The binder covered a surface of a Pseudomonas NTF2 fold immunity protein made up of acidic helical stretches, loops with exposed backbone and a phenylalanine, and strands near the C-terminus. It was an 86-residue minibinder that met this surface with its first two helices and adjoining loops. All structures and binding outcomes here were computed, not measured.

Target sequence: MKTETSKQVLIDFLTRMHHWEDAFYHKQEELDENGEDDSETVKEYKKQLEAIFEEFTINDSKNSERIIDMGCTFPTTYNPNDKIIPVEINDNEAVYLVEQSTGFKSTFRFTLTKSKETWFILKKERLTHNTTWARSTI

Starting binder: EEDEEEREILYEILELILREIRRKLRKGKSTFFDLNELKELAREYFPDDPDFMEEFDRLFERLSFGDDSAIPEMERLFKKYLFAPR

Here is the predicted structure of the unmutated complex.
């Protein structure tokens, strides 16, 4: 049986991150409203985020910035219902655009690469107003 | 005007980011994620404006060291470039 496609890997990443971001945001808001310490929650969510990044992204120091200092916005950065547009797909590399439907409504470009028959996110970029791509923290 | 509406939406979201930065600074919490989002937005909207980026980088550095007096200056910087005539 063939492993997941690059598109399905991206969808799964967006889904996992969407749920992680939503849960982390609301838990932090709850603790802040109650004046409660969040140190244990931060530790728990960091482990969850590390697991997501290990599963879906290439192990690269540039891709771990989000784990070092965690956070999220509301609305979330990632939403699995956002429009995904294939740009180029070949045996070892796949490039997709993801158009945020909420928040800043940015356009992201995800580059995925295949390693040992499994697709991983290599990098994320953000479209600028002069139509260039700037590196974006995953 | 679609362009003007986009700029107003950007500014509203900027205010949310800066408010969150202020809140976290007052509680002694990390602001790295919010600062990174701010930097990515600055690069998204003003990628070829070196005068903006020079001023932004100075204010960004002050914020990264916990100087929340840079917040109203950051607001003024963005207003200047989003809504200035010309």
């Amino acid at each position: 049986m063939k492993t997941e496609t690059s598109k399905q890997v991206l969808i799964d990443f967006l889904t996992r991150m969407h749920h992680w971001e939503d849960a982390f945001y609301h838990k932090q808001e709850e603790l802040d409203e109650n004046g409660e310490d969040d140190s244990e929650t931060v530790k728990e969510y960091k482990k969850q985020l590390e697991a997501i990044f290990e599963e879906f992204t290439i192990n690269d120091s540039k891709n771990s910035e989000r784990i070092i200092d965690m956070g999220c916005t509301f609305p979330t950065t990632y939403n699995p219902n956002d429009k995904i547009i294939p740009v180029e797909i070949n045996d070892n590399e796949a490039v997709y655009l993801v158009e945020q439907s909420t928040g800043f409504k940015s356009t992201f470009r995800f580059t995925l690469t295949k390693s040992k028959e499994t697709w991983f996110i290599l990098k994320k970029e953000r479209l600028t107003h002069n139509t260039t791509w700037a590196r974006s923290t995953i | 005007e679609e362009d003007e509406e986009e700029r107003e939406i950007l500014y509203e979201i900027l205010e949310l980011i800066l408010r969150e930065i202020r809140r976290k600074l007052r509680k002694g919490k990390s602001t790295f994620f919010d600062l990174n989002e701010l930097k990515e937005l600055a690069r998204e909207y003003f990628p070829d404006d070196p005068d903006f980026m020079e001023e932004f980088d100075r204010l960004f550095e002050r914020l990264s060291f916990g100087d929340d007096s840079a917040i109203p200056e950051m607001e003024r910087l963005f207003k200047k470039y989003l809504f200035a005539p010309r």

Each variant was built on the best design so far, called the reference. Residues belong to the binder unless marked as the target's.

## Variant 1: Phe32Val + Phe33Met

Phe32Val + Phe33Met was expected to weaken the complex greatly and was dropped. In helix 2, Phe32 had rested on target Asp69 and hydrogen-bonded to it through its backbone, while Phe33 lay against target Arg66, Gly71, Cys72 and Thr73. The variant could not be placed reliably. Lost aromatic packing was a plausible cause, though neither change was isolated.

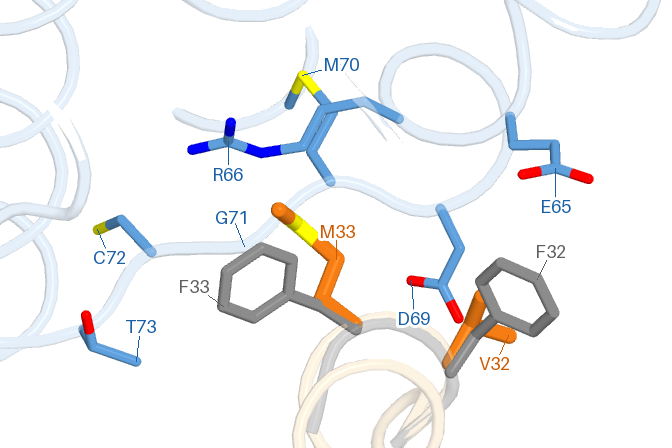
Phe32Val + Phe33Met overlaid on the reference pose near target Arg66 and Asp69, with old side chains gray, new ones orange and target residues blue. Throughout, dashed lines are the polar contacts of just the one model drawn; the description keeps to bonds found in a majority of the models.

## Variant 2: Lys27His + Phe32Arg

Swapped into the reference, Lys27His + Phe32Arg impaired predicted binding and was not kept. Lys27 in helix 1 had formed a salt bridge with target Asp32, which a mostly neutral histidine would struggle to preserve. Arginine replaced the ring beside target Asp69. With no dependable pose, either change could have been responsible.

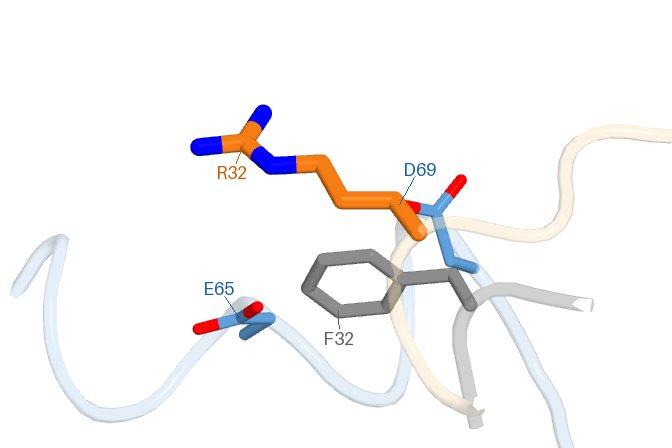
Phe32Arg beside target Glu65 and Asp69.

## Variant 3: Phe33Asn + Glu44Trp

Against Phe33Asn + Glu44Trp, the reference remained by far the better predicted binder. Asparagine offered much less packing surface than Phe33, and tryptophan could not reproduce the salt bridge from Glu44 to target Arg126. Both losses may have mattered, but the variant's position on the target was uncertain.

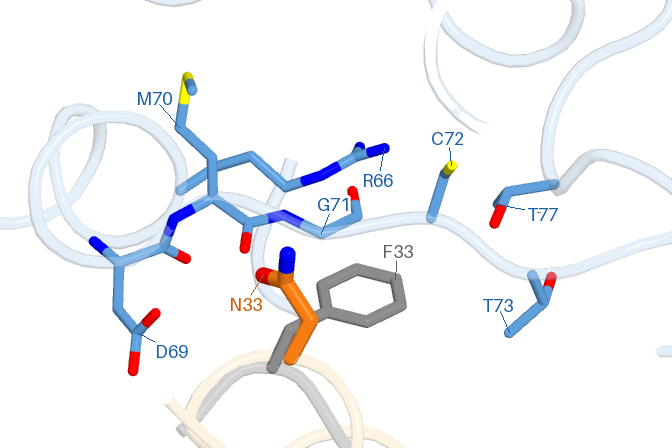
Phe33Asn overlaid on the reference pose near target Arg66, Gly71 and Thr73.

## Variant 4: Glu44Gln

With Glu44Gln present, modelled binding appeared enhanced, and this became the reference. The helix 2 residue gave up its salt bridge to target Arg126, kept hydrogen bonds to target Ser106 and His129, and gained one to the backbone of target Phe104. Unlike a carboxylate, an amide can donate hydrogen bonds, which may explain the gain. Tyr45 also bonded to that backbone, while Pro47 lost its packing against target Thr128 and Asn130.

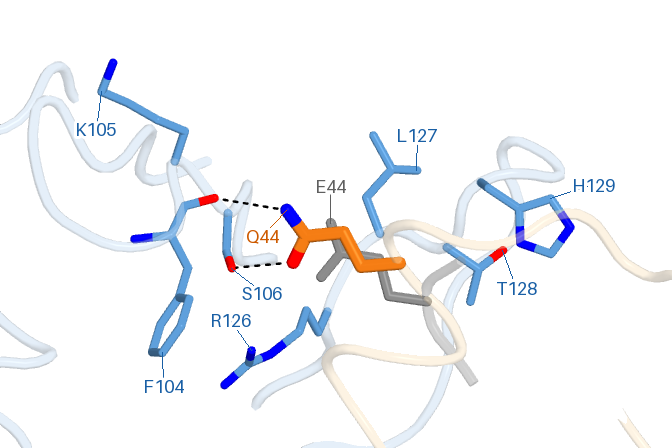
Glu44Gln among target Phe104, Ser106, Arg126 and His129.

## Variant 5: Tyr45Thr

The model suggested that Tyr45Thr severely hindered recognition of the target, so tyrosine stayed. No trustworthy pose emerged. Threonine was probably too short to reach the backbone of target Phe104 as Tyr45 had, and it is also less suited to a helix.

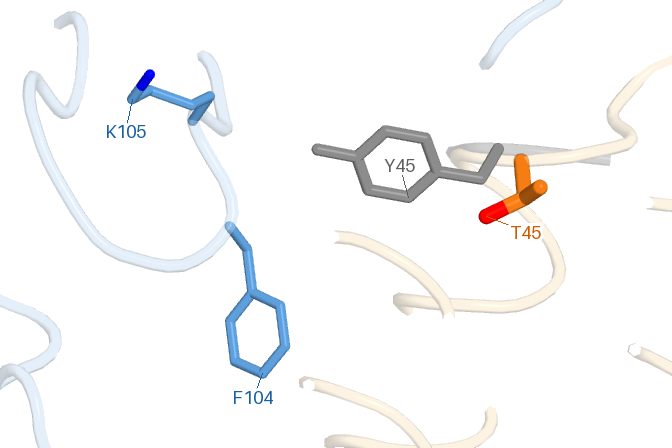
Tyr45Thr overlaid on the reference pose beside target Phe104 and Lys105.

## Variant 6: Glu37Arg

Glu37Arg was expected to weaken the complex sharply and was rejected. Glu37 in helix 2 had formed a salt bridge with target Arg126. Reversing the charge likely turned attraction into repulsion, although there was no reliable structure to show it.

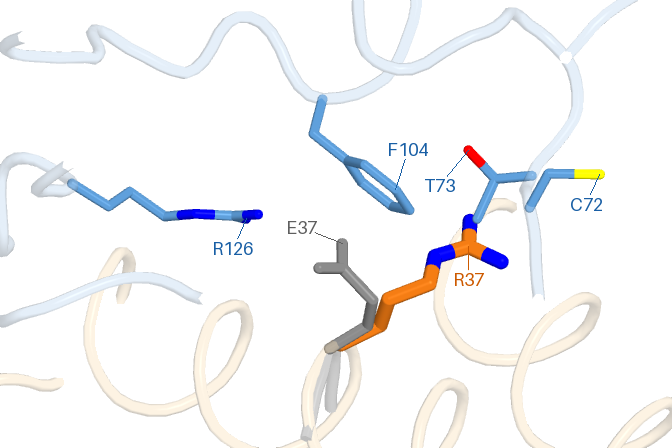
Glu37Arg overlaid on the reference pose near target Phe104 and Arg126.

## Variant 7: Leu16Gln + Asp34Arg

Introduced into the reference, Leu16Gln + Asp34Arg boosted predicted binding, and both changes were carried forward. Neither old residue had touched the target consistently. In helix 1, Gln16 now met target Tyr25 and Thr73 and hydrogen-bonded to the backbone of target Phe74. In helix 2, Arg34 lay against target Gly71 and bonded through its backbone to target Asp69.

The binder also shifted, bringing Leu10 onto target Phe104 and parting Lys27 from target Asp32. Better anchoring along the target's loop may have helped, but neither change could be credited alone.

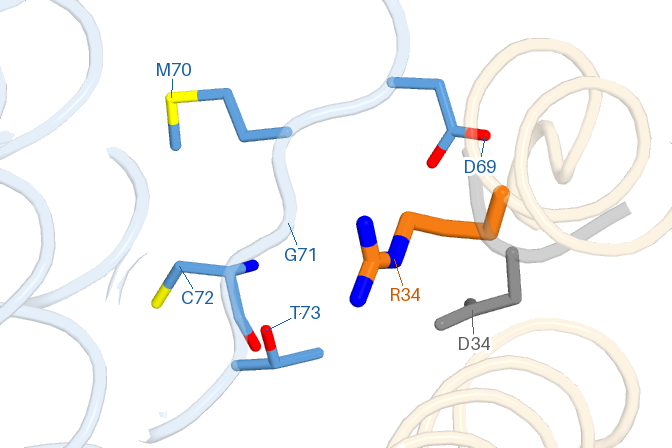
Asp34Arg beside target Asp69, Gly71 and Cys72.

## Variant 8: Ile13Phe

Ile13Phe left the reference as the better predicted binder and was discarded. Ile13 in helix 1 had nestled among target Thr73, Pro75, Gly103 and Phe104. Phenylalanine lost touch with target Thr73, as did Gln16 and Ile17. The larger ring may have pushed the helix off that spot, outweighing new salt bridges farther along.

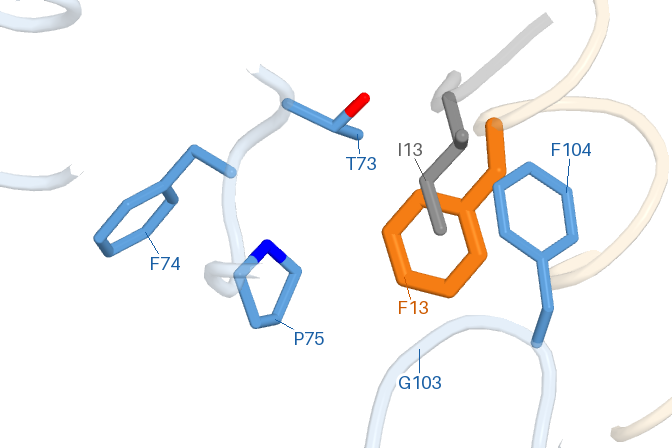
Ile13Phe among target Thr73, Pro75, Gly103 and Phe104.

## Variant 9: Phe33Tyr

In the presence of Phe33Tyr, predicted binding appeared essentially unaffected, and phenylalanine was retained. Tyrosine preserved the packing against target Arg66, Asp69, Gly71 and Thr137 and added a hydrogen bond to that arginine. The bond perhaps only repaid the cost of taking the hydroxyl out of water.

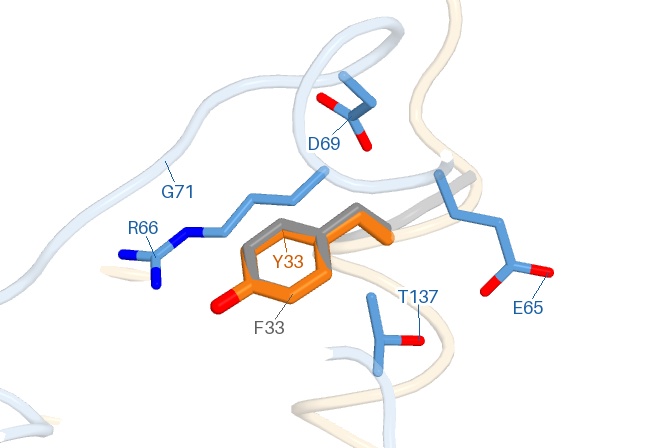
Phe33Tyr among target Arg66, Asp69, Gly71 and Thr137.

## Variant 10: Ser30Gln + Phe32Trp + Glu40Ser

The model indicated that Ser30Gln + Phe32Trp + Glu40Ser greatly hindered recognition, and none was kept. Loop residue Ser30 had only grazed the target, Phe32 had leaned on target Glu65, and Glu40 in helix 2 had paired with target Arg126 and hydrogen-bonded to target Ser136. Losing that acid was a plausible cause, as was tryptophan's bulk, but no credible pose was found.

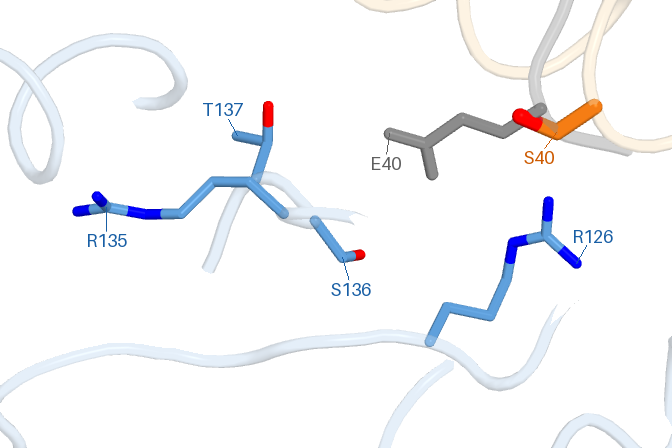
Glu40Ser near target Arg126, Ser136 and Thr137.

## Variant 11: Arg19Glu

Arg19Glu was expected to make the complex much weaker, so arginine stayed. Arg19 in helix 1 had formed a salt bridge with target Glu29, whereas glutamate found no lasting partner. Gln16 also came away from target Tyr25, and Ile17 from target Thr73. Repulsion from the target's acidic helix was the likely reason.

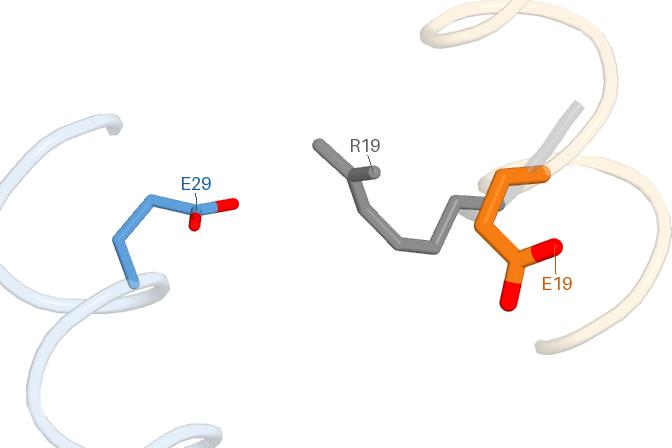
Arg19Glu with target Glu29.

## Variant 12: Leu10Phe + Glu20Asp + Asp48Gln

Placed in the reference, Leu10Phe + Glu20Asp + Asp48Gln improved computed binding, and all three were adopted. In helix 1, Phe10 lay against target Phe104 as leucine had, while the shorter Asp20 only brushed target Met70 and Gly71. Loop position 48 exchanged a hydrogen bond to target His129 for a glancing contact with target Asn130. Although Glu40 gained a bond to the backbone of target Thr137, the contacts did not clearly explain the improvement.

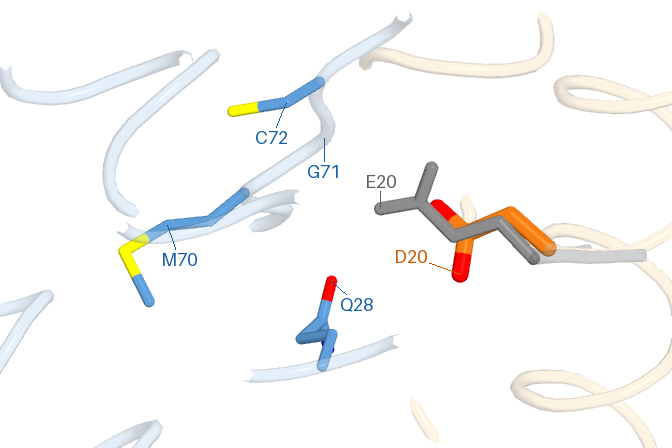
Glu20Asp near target Gln28, Met70 and Gly71.

## Variant 13: Phe10Ile

With Phe10Ile, the variant was predicted to outperform the reference and replaced it. Both side chains packed against target Phe104, and Glu40 lost its recently gained bond, so the contacts offered little explanation. The more compact isoleucine may simply have fitted the target's ring better.

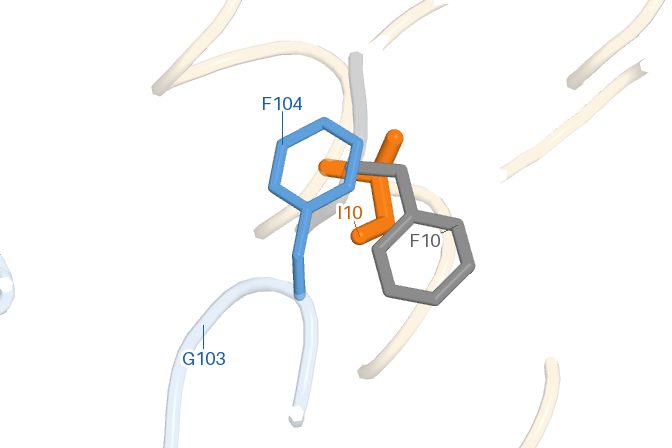
Phe10Ile beside target Gly103 and Phe104.

## Variant 14: Gln16Met + Gln44Asp

With Gln16Met + Gln44Asp, modelled binding appeared greatly diminished, and both glutamines stayed. Gln16 had hydrogen-bonded to the backbone of target Phe74, and Gln44 to target Ser106, Arg126 and the Phe104 backbone. Methionine lacks the amide, and aspartate is shorter and cannot donate such bonds. Either loss might explain why the variant had no settled pose.

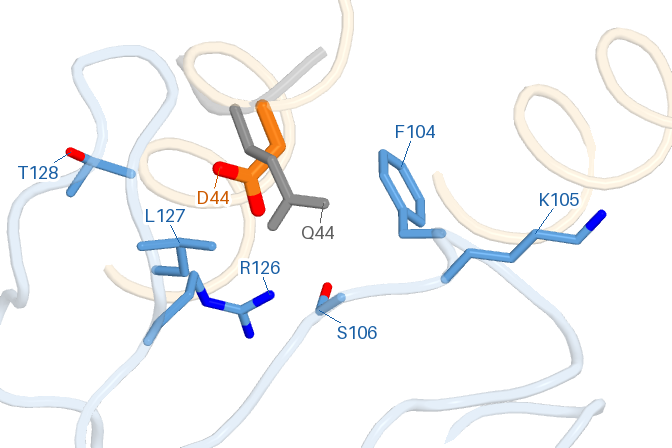
Gln44Asp overlaid on the reference pose near target Phe104, Ser106 and Arg126.

## Variant 15: Lys29Arg + Phe32Ile

The model suggested that Lys29Arg + Phe32Ile enhanced recognition, and the pair entered the reference. In the loop, Arg29 formed a salt bridge with target Asp38, where lysine had lacked a stable partner. Ile32 kept the contact with target Glu65 and the backbone bond to target Asp69, and added packing against target Ile68. Asn36 also gained a hydrogen bond to target Glu65. The charge pair and the nonpolar contact could both have contributed.

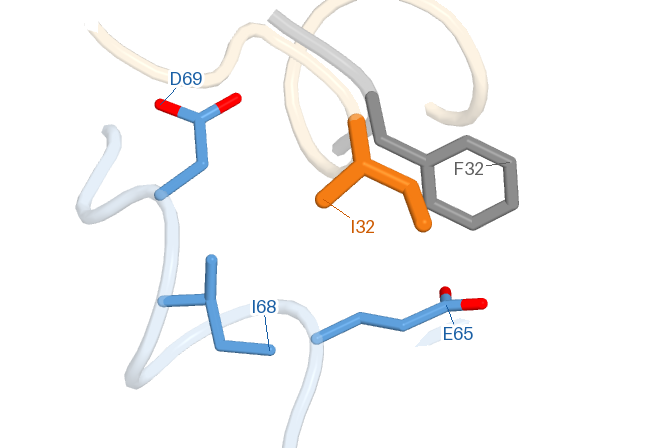
Phe32Ile beside target Glu65, Ile68 and Asp69.

## Variant 16: Gln16Leu + Arg29Lys

Gln16Leu + Arg29Lys was expected to weaken the complex severely and was set aside. These reversions removed the amide bonded to target Phe74 and the arginine paired with target Asp38, and no reliable pose remained. Lys29 had served in every reference until the latest, which cast more suspicion on Gln16Leu without isolating it.

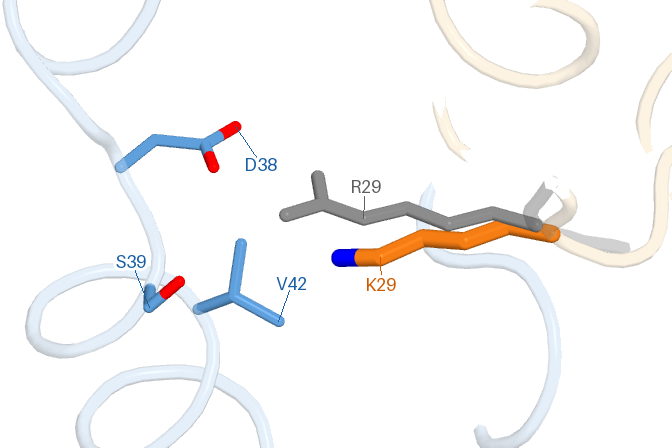
Arg29Lys overlaid on the reference pose near target Asp38, Ser39 and Val42.

## What the target wanted

Variant 15 was the best design overall, predicted to bind far better than the start and with a confidently modelled interface. It carried Leu10Ile + Leu16Gln + Glu20Asp + Lys29Arg + Phe32Ile + Asp34Arg + Glu44Gln + Asp48Gln.

Final binder: EEDEEEREIIYEILEQILRDIRRKLRKGRSTIFRLNELKELARQYFPQDPDFMEEFDRLFERLSFGDDSAIPEMERLFKKYLFAPR

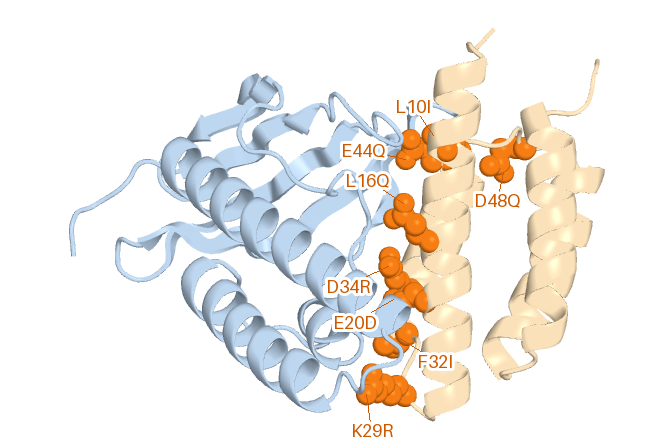
The final complex, with the target pale blue, the binder pale orange and side chains that differ from the start as orange spheres.

The predictions favored nonpolar packing around target Phe104, with isoleucine preferred to phenylalanine at binder positions 10 and 13, and Leu14, Leu41 and Tyr45 alongside. Near target Asp69, the backbone of binder residues 32 to 34 supplied hydrogen bonds, and either phenylalanine or tyrosine served at 33. Glutamine was favored at 44 and probably at 16, both reaching the target's backbone. Support for Gln16, Arg29, Ile32 and Arg34 came only from combined changes.

The predictions also favored complementary charges: basic side chains at 19, 23, 24, 27 and 29 facing target Glu29, Asp32, Asp38 and Asp69, and acids at 37 and probably 40 near target Arg126. They argued most clearly against reversing the charge at 19 or 37, shrinking Tyr45 to threonine, or putting a bulky ring at 13.